The target is Mediator of RNA polymerase II transcription subunit 20 (mdt-20) from Caenorhabditis briggsae: MGVSWVFEAEQTAKSVERILEGIGAELMGQFQVDVIPYNPATPSTDYATNIVMHHSKCPQSTFSICPKTDFRVSPKAVCDRGFDLILGKLAGGLVIDNAGKIEINGNEYNIHSDWTVRVGTATQGTTVKGVVVEVEYDPTVIIVQCREMMAEFIKQVFNKYHETQPEIFKITEKPERYSTLDTMWQYLQIAAKLRKKT

The starting binder is an antibody Fv: VH: EVQLVQSGAEVKKPGATVKISCKVSGYTFTDYYMNWVQQAPGKGLEWMGMVDPWDGETNYAEKFQGRVTITADTSTDTAYMELSSLRSEDTAVYYCARSRSYWSDFFDPWGQGTTVTVSS VL: DIQMTQSPSSLSASVGDRVTITCKASQSISSYVDWYQQKPGKAPKLLIFAALSLQSGVPSRFSGSGSGTDFTFTISSLQPEDIATYYCQQSWDTPYTFGGGTKVEIK

Computed backbone of the complex, before any changes:
Amino acid sequence: MGVSWVFEAEQTAKSVERILEGIGAELMGQFQVDVIPYNPATPSTDYATNIVMHHSKCPQSTFSICPKTDFRVSPKAVCDRGFDLILGKLAGGLVIDNAGKIEINGNEYNIHSDWTVRVGTATQGTTVKGVVVEVEYDPTVIIVQCREMMAEFIKQVFNKYHETQPEIFKITEKPERYSTLDTMWQYLQIAAKLRKKT
Amino acid sequence: EVQLVQSGAEVKKPGATVKISCKVSGYTFTDYYMNWVQQAPGKGLEWMGMVDPWDGETNYAEKFQGRVTITADTSTDTAYMELSSLRSEDTAVYYCARSRSYWSDFFDPWGQGTTVTVSS
Amino acid sequence: DIQMTQSPSSLSASVGDRVTITCKASQSISSYVDWYQQKPGKAPKLLIFAALSLQSGVPSRFSGSGSGTDFTFTISSLQPEDIATYYCQQSWDTPYTFGGGTKVEIK
Repeated sequence: MGVSWVFEAEQTAKSVERILEGIGAELMGQFQVDVIPYNPATPSTDYATNIVMHHSKCPQSTFSICPKTDFRVSPKAVCDRGFDLILGKLAGGLVIDNAGKIEINGNEYNIHSDWTVRVGTATQGTTVKGVVVEVEYDPTVIIVQCREMMAEFIKQVFNKYHETQPEIFKITEKPERYSTLDTMWQYLQIAAKLRKKT
Repeated sequence: EVQLVQSGAEVKKPGATVKISCKVSGYTFTDYYMNWVQQAPGKGLEWMGMVDPWDGETNYAEKFQGRVTITADTSTDTAYMELSSLRSEDTAVYYCARSRSYWSDFFDPWGQGTTVTVSS
Repeated sequence: DIQMTQSPSSLSASVGDRVTITCKASQSISSYVDWYQQKPGKAPKLLIFAALSLQSGVPSRFSGSGSGTDFTFTISSLQPEDIATYYCQQSWDTPYTFGGGTKVEIK
């Protein structure tokens, strides 16, 4: 697991994949991310919605974020998959919103062993909402060590998107260890934005 | 703590343009959408559109498409709504309102409102 | 566009009465309905979001219910300070749309 930069692409998934194939990227398989809202079953003053997420590269994990103003103050957890069963059984707790779910399905590519690029189509039910690209640099978990190199990679490969940094890249001026929750925060924010598109 | 402060009341003639400001404080401006809502005298609320201050991307209600321009200035943490070719039926209170509720895009907080009067 | 049909358009009730306001969406919007209170000359104030969730600082006499297309807002015991117009809003998809409002008055 490394540092990821997740963005919405304007091109079709096939167009993005053709770009990757054109630079020699090797297809490694499929990936899936889902973003599932759970709402309070009864009125609550503490929080509104808990976003439960899965990433196919972490098959043993369930990610949960109660998003607030900023990632750093948002309650969040990484749990084993037993958490999914607990969510369904909480009396007076949370109710799954399947209609609000965003699913991202697509293909994973490798470039020179250090780079993984995931290209997926986001859907809400049967409706296509957009194309999501995840660029992962594996060798480090420290954002400031790689964010400019990642921007240059995105510029060289796509000639676009490198100017719109993830919010977590902007506020990290100190050495901080990047985690999978930071990646899932990016997916959450993009899914929330894609949901608003027609 | 979180505040949305709008510019003052405006009186305009038909055909003119109005530009209303909404200055924010107490939160990271680029993390939230800024919405604009019209309320004509004695009438309900009507969404005009929104801007994402992060990248400037906008979404406008069809009724206002072509006349409304919503912008964000991240250097001053201020959103703007500009409405052109004003008509008498544009006389209303205009609100800015923040949203970014994941899967529930509720508006909280709202600005205090700006009254625009269009009269000949 | 998602139409929100709110009823009644006005009501009068006595202090202590239970008040119920309904909204119907023209399509399923899951639980993405919000309820606002607006007093004369003031900006709307969020009371309930995501159909059920009470905003911080809002008295517990306010509640919401519903899912899909049919939503209800309830004041369990009407107080004099609750005189206002109440609006539902769908927050499912753009363009965001409001109900026509319900003016609540004391008899």

Heavy- and light-chain residues carry the prefixes H: and L:, and target residues have none. Numbering is sequential along each chain, not by an antibody scheme. All structures and effects on binding described here are computed rather than measured.

The site centres on a target helix bearing Lys193, Arg195 and Lys196. In the starting model, H:Asp52, H:Asp55 and H:Glu57 form salt bridges with Lys193, while H:Asp105 pairs with Arg195 and Lys196. H:Trp103 lies in a largely nonpolar patch that includes Val35, Pro37, Ile51, Ala191 and Ala192. The light chain meets Asp97, Ala99 and Gly100.

## Variant 1: H:Y102N

H:Y102N replaces a CDR-H3 tyrosine that rests against Pro67, Leu188 and Gln189. Predicted binding is reduced, and the starting design remains the current lead. The variant cannot be placed reliably on the target, but a short amide probably fails to cover the surface that the ring spans.

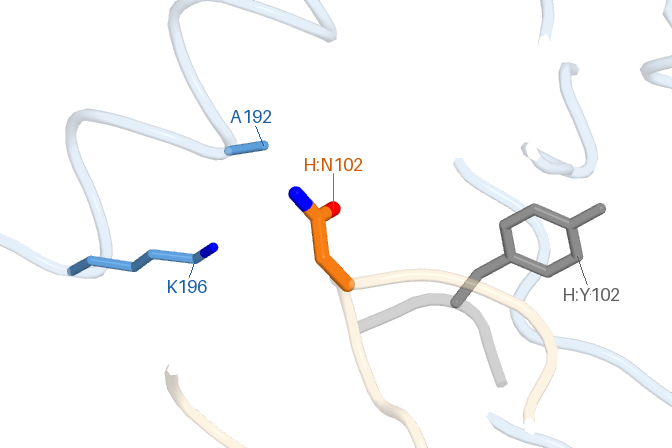
H:Y102N near Ala192 and Lys196, with the previous binder overlaid on the new pose; close-ups show old side chains in gray, new ones in orange and target residues in blue. Throughout, dashed lines are the polar contacts of just the one model drawn; some don't hold up in repeat predictions, and the text doesn't count them.

## Variant 2: L:W92Y

L:W92Y changes a CDR-L3 tryptophan that contacts Ala99 and Gly100 and hydrogen-bonds to Arg195 through its backbone. The modelled interaction gets much stronger, making this the current lead.

Tyrosine keeps the Ala99 contact and the backbone bond. Elsewhere, H:Asn59 and H:Arg100 gain hydrogen bonds to Lys196, and H:Tyr102 gains one to Gln189, although H:Trp103 loses its bond to Arg195. The smaller ring may let the whole Fv settle more favorably.

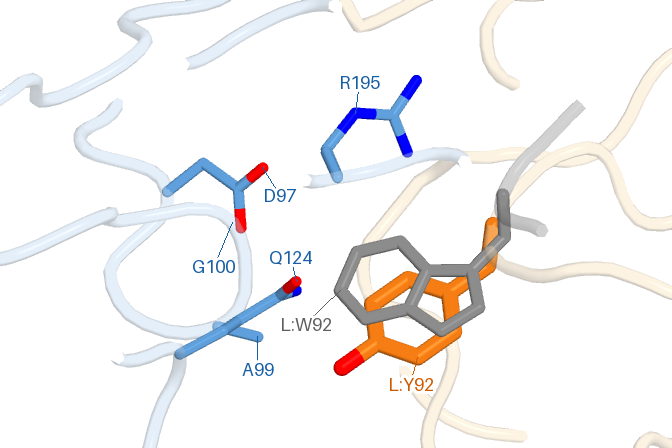
L:W92Y with Asp97, Ala99, Gly100, Gln124 and Arg195.

## Variant 3: H:M50Q and H:S99D

H:M50Q alters a CDR-H2 methionine lying against Lys196, and H:S99D alters a CDR-H3 serine that grazes the same lysine. Computed binding goes down sharply, and neither mutation is kept. No dependable pose emerges. Lost nonpolar contact or a poorly solvated carboxylate could be responsible, so an acid near a lysine is no guarantee of a gain.

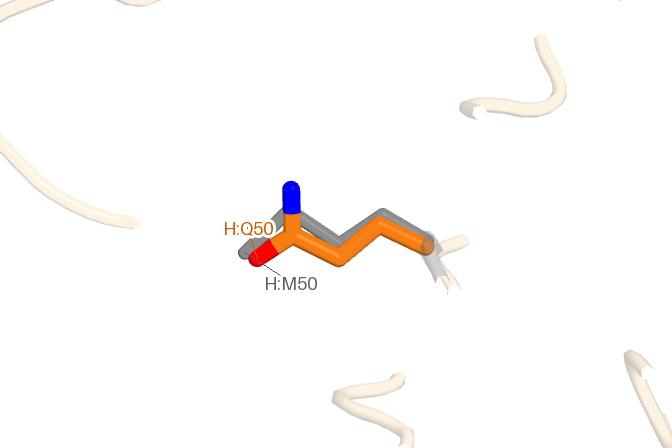
H:M50Q, with the previous binder overlaid on the new pose and no target residue near enough to draw.

## Variant 4: H:S99Y and L:A50M

H:S99Y enlarges the serine at the edge of Lys196, while L:A50M lengthens a CDR-L2 alanine that touches Tyr47. The pair is predicted to weaken binding greatly, and the current lead stands. The bound arrangement is uncertain. Both mutations add bulk, so crowding at either position is plausible.

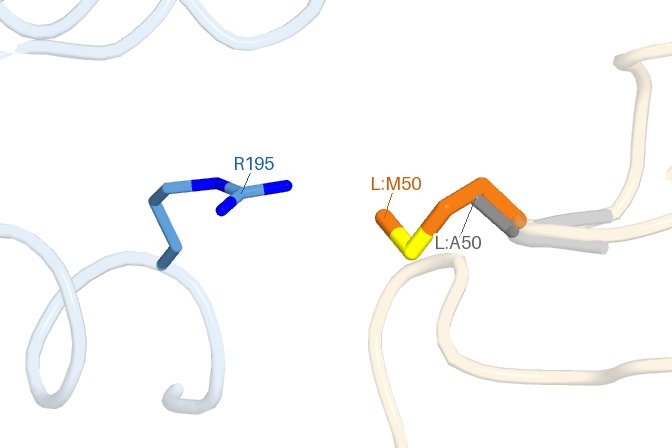
L:A50M near Arg195, with the previous binder overlaid on the new pose.

## Variant 5: H:W103Q and L:Y96D

H:W103Q removes the tryptophan that fills the nonpolar patch and hydrogen-bonds to the Gly100 backbone. L:Y96D replaces a CDR-L3 tyrosine in marginal contact with Lys196. Predicted binding is greatly reduced, and both are dropped. There is no trustworthy pose to inspect. Loss of the extensively packed indole is the likelier cause, though it is not tested alone.

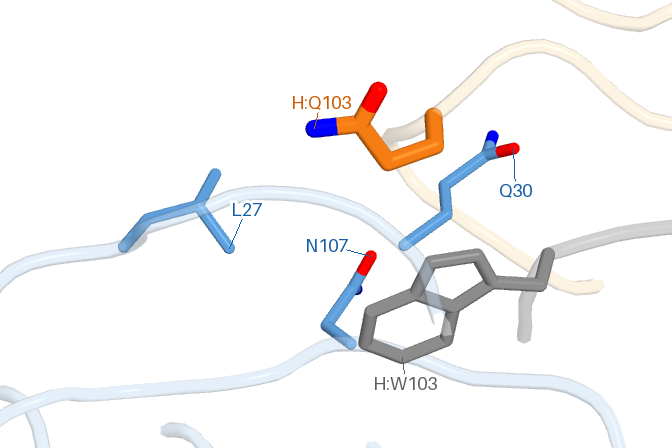
H:W103Q with Leu27, Gln30 and Asn107, the previous binder overlaid on the new pose.

## Variant 6: H:W54R and H:S99N

H:W54R replaces a CDR-H2 tryptophan that now only brushes Lys170, and H:S99N replaces the serine beside Lys196. Computed binding goes up, and both mutations enter the current lead.

H:Arg54 forms a salt bridge with Glu167, whereas H:Asn99 still makes little contact. H:Ser104 gains a hydrogen bond to Thr49, while the light chain loses those from L:Ser30 to Asp97 and from L:Tyr92 to Arg195. The new charge pair is a plausible explanation, but this variant cannot apportion the credit.

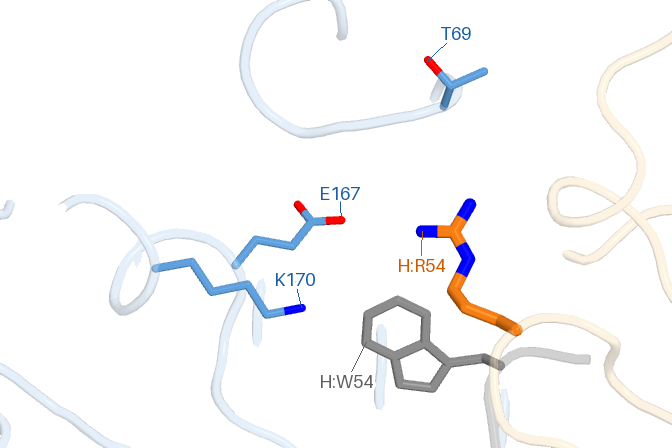
H:W54R with Thr69, Glu167 and Lys170.

## Variant 7: H:R54W and L:Y32W

H:R54W removes the arginine paired with Glu167. L:Y32W enlarges a CDR-L1 tyrosine that hydrogen-bonds to Asp97 and lies against Asp97, Ala99 and Gly100. The modelled interaction gets much weaker, so the current lead is retained. With no reliable pose, the lost salt bridge and a poorly fitting indole both remain candidate causes.

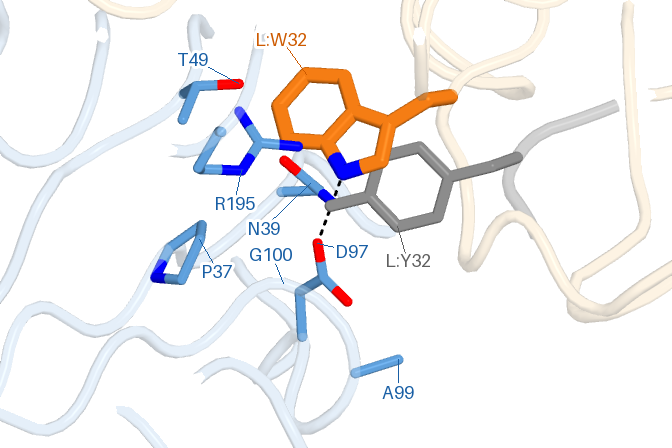
L:Y32W with Pro37, Asn39, Thr49, Asp97, Ala99, Gly100 and Arg195.

## Variant 8: H:R54W

H:R54W alone takes away the partner of Glu167 while leaving H:Asn99 in place. Computed binding goes down steeply, and the arginine stays. Although the new contacts are unresolved, the comparison suggests that the gain in variant 6 depends on H:Arg54 and that H:S99N does not supply it alone.

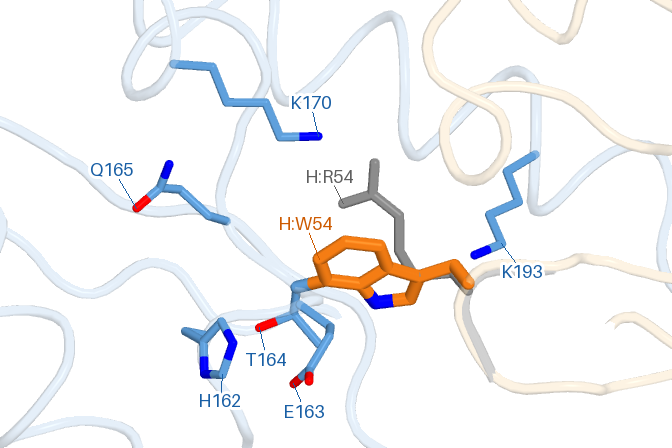
H:R54W with His162 to Gln165, Lys170 and Lys193, the previous binder overlaid on the new pose.

## Variant 9: L:Y32F

L:Y32F removes just the hydroxyl from the tyrosine bonded to Asp97. This is predicted to weaken binding severely and is not carried forward. The model gives no firm placement, but phenylalanine cannot donate a hydrogen bond to the carboxylate, which suggests that a ring alone is insufficient here.

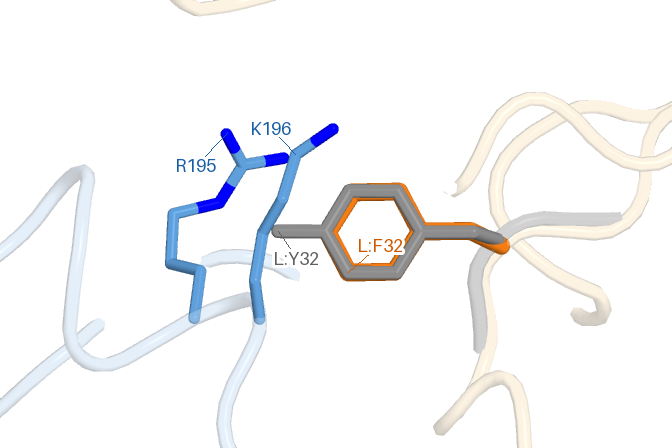
L:Y32F with Arg195 and Lys196, the previous binder overlaid on the new pose.

## Variant 10: H:S101L

H:S101L changes a CDR-H3 serine that scarcely reaches Ala192 and Lys196. Predicted binding is improved, and the variant becomes the current lead.

Leucine makes similarly slight contact. A hydrogen bond to Thr49 passes from H:Ser104 to the H:Trp103 backbone, while like charges draw together: H:Arg54 with Lys193, and H:Glu57 with Glu8. These contacts do not readily explain the gain, which might reflect loop conformation.

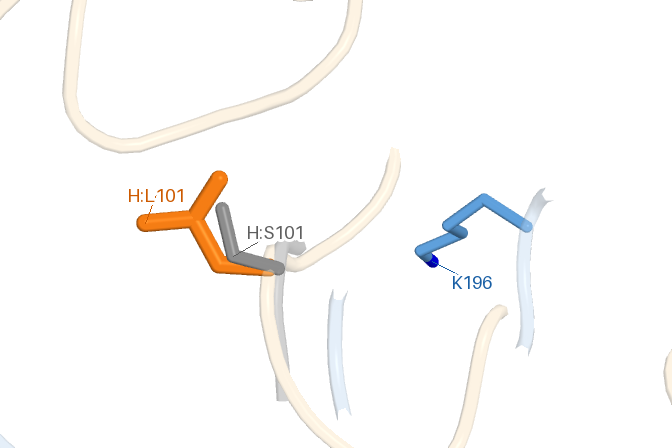
H:S101L with Lys196.

## Variant 11: L:Y96Q

L:Y96Q replaces the tyrosine at the fringe of Lys196. Predicted binding is essentially unchanged, and the current lead keeps its tyrosine.

Glutamine is just as peripheral. H:Trp47 gains contact with Thr198 and the H:Tyr102 backbone bonds to Thr49, but H:Glu57 loses its salt bridge to Lys197 and H:Asn59 its bond to Lys196. The gains and losses may offset each other.

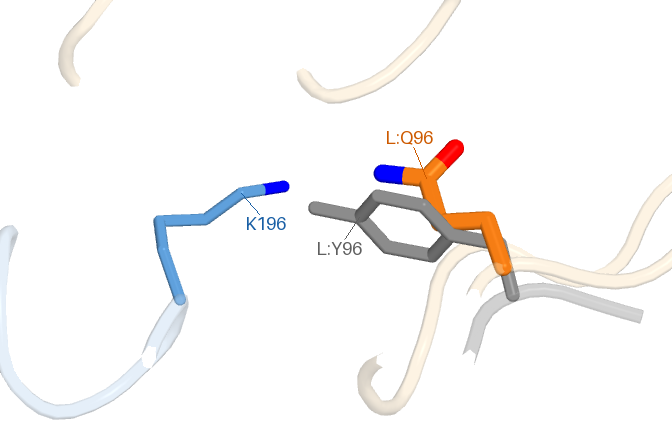
L:Y96Q with Lys196.

## Variant 12: H:R100Y and H:L101N

H:R100Y replaces an arginine that leans on Tyr47, hydrogen-bonds to Thr49 and reaches Lys196 through a backbone bond. H:L101N changes its neighbor, which skims Ala192 and Lys196. Computed binding stays about level, and neither is adopted.

H:Tyr100 preserves the Tyr47 packing and the Lys196 bond, and hydrogen-bonds to the backbones of Tyr47 and Pro67. H:Asn101 remains marginal. Tyrosine seems able to stand in for arginine as a large side chain with a polar tip, although the two mutations could mask each other.

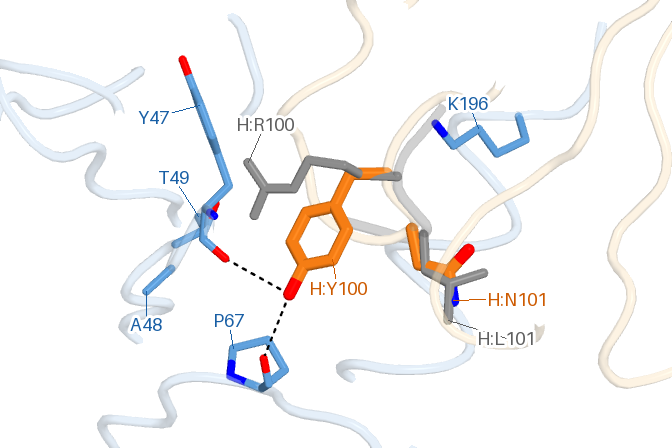
H:R100Y and H:L101N with Tyr47, Ala48, Thr49, Pro67 and Lys196.

## Variant 13: H:Y33E, H:R100L and H:S104I

H:Y33E removes a CDR-H1 ring resting on Lys196. H:R100L and H:S104I replace residues that both contact Tyr47 and that hydrogen-bond to Thr49 and Tyr47, respectively. The modelled interaction gets far weaker, and all three are discarded. The pose is unresolved. The aliphatic replacements cannot make side-chain hydrogen bonds and glutamate offers no aromatic face, so any of the three could contribute.

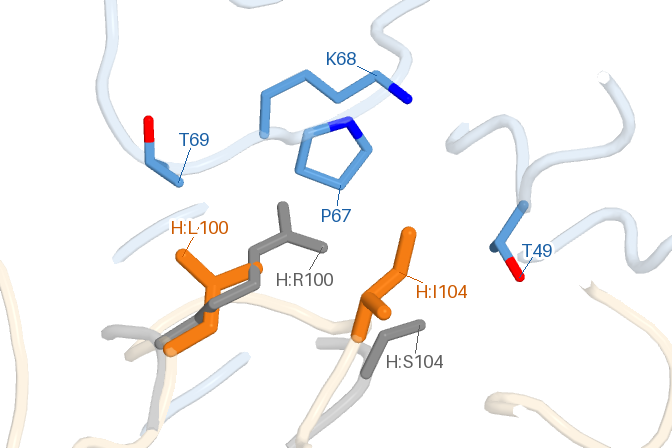
H:R100L and H:S104I with Thr49, Pro67, Lys68 and Thr69, the previous binder overlaid on the new pose.

## Variant 14: H:M50Y, L:Y32H and L:D93Y

H:M50Y changes the methionine against Lys196, L:Y32H the tyrosine bonded to Asp97, and L:D93Y a CDR-L3 aspartate paired with Lys129. Together they leave predicted binding about the same, and the current lead is kept.

H:Tyr50 still contacts Lys196, and L:Tyr93 trades the salt bridge for packing against Lys196 and Thr198. L:His32 retains the Asp97 hydrogen bond. Set beside the phenylalanine result, this supports a need for a suitably placed donor there, though the accompanying mutations limit the inference.

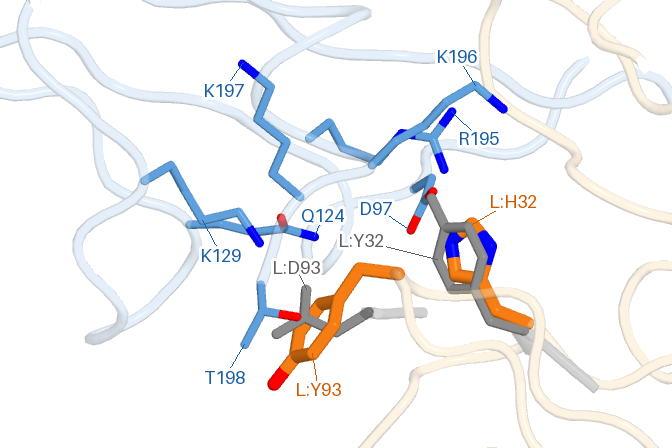
L:D93Y and L:Y32H with Asp97, Gln124, Lys129 and Arg195 to Thr198.

## Resulting design and site preferences

The best design overall is variant 10, which carries L:W92Y, H:W54R, H:S99N and H:S101L and has much stronger predicted binding than the start: VH: EVQLVQSGAEVKKPGATVKISCKVSGYTFTDYYMNWVQQAPGKGLEWMGMVDPRDGETNYAEKFQGRVTITADTSTDTAYMELSSLRSEDTAVYYCARNRLYWSDFFDPWGQGTTVTVSS VL: DIQMTQSPSSLSASVGDRVTITCKASQSISSYVDWYQQKPGKAPKLLIFAALSLQSGVPSRFSGSGSGTDFTFTISSLQPEDIATYYCQQSYDTPYTFGGGTKVEIK

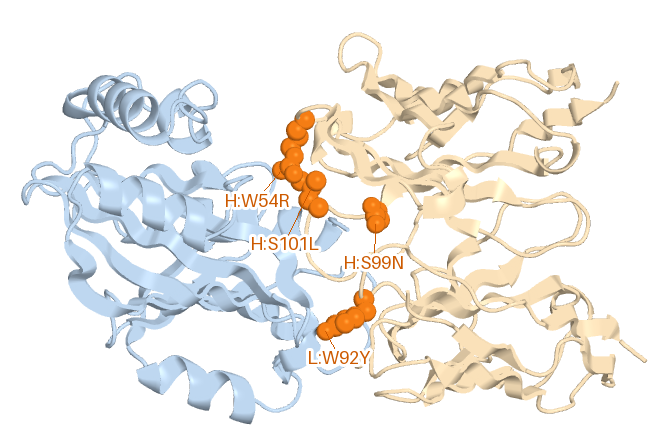
The whole final complex, with the target in pale blue, the binder in pale orange and side chains that differ from the start as orange spheres.

The predictions favor an aromatic CDR-H3 core, with H:Trp103 in the patch around Val35, Pro37 and Ile51, and H:Tyr102 against Pro67 and Gln189. Acids complement the surrounding basic residues: H:Asp52, H:Asp55 and H:Glu57 at Lys193, and H:Asp105 at Arg195 and Lys196. H:Tyr33 and H:Met50 add packing around Lys196.

In the light chain, the models prefer tyrosine to tryptophan at L:92, and a ring that can donate a hydrogen bond to Asp97 at L:32. Arginine is strongly preferred to tryptophan at H:54 when H:Asn99 is present, although its Glu167 salt bridge is not evident in the final model. Leucine is favored over serine at H:101 despite little direct contact. Glutamine is tolerated at L:96, as is tyrosine at H:50, H:100 and L:93 in the combinations tried.

The clearest changes to avoid are asparagine at H:102, phenylalanine at L:32 and a return to tryptophan at H:54. With less certainty, because they occur only in combination, the predictions also disfavor losing the rings at H:103 and H:33, glutamine at H:50, an acid or a large ring at H:99, extra bulk at L:50, and purely aliphatic side chains at H:100 and H:104.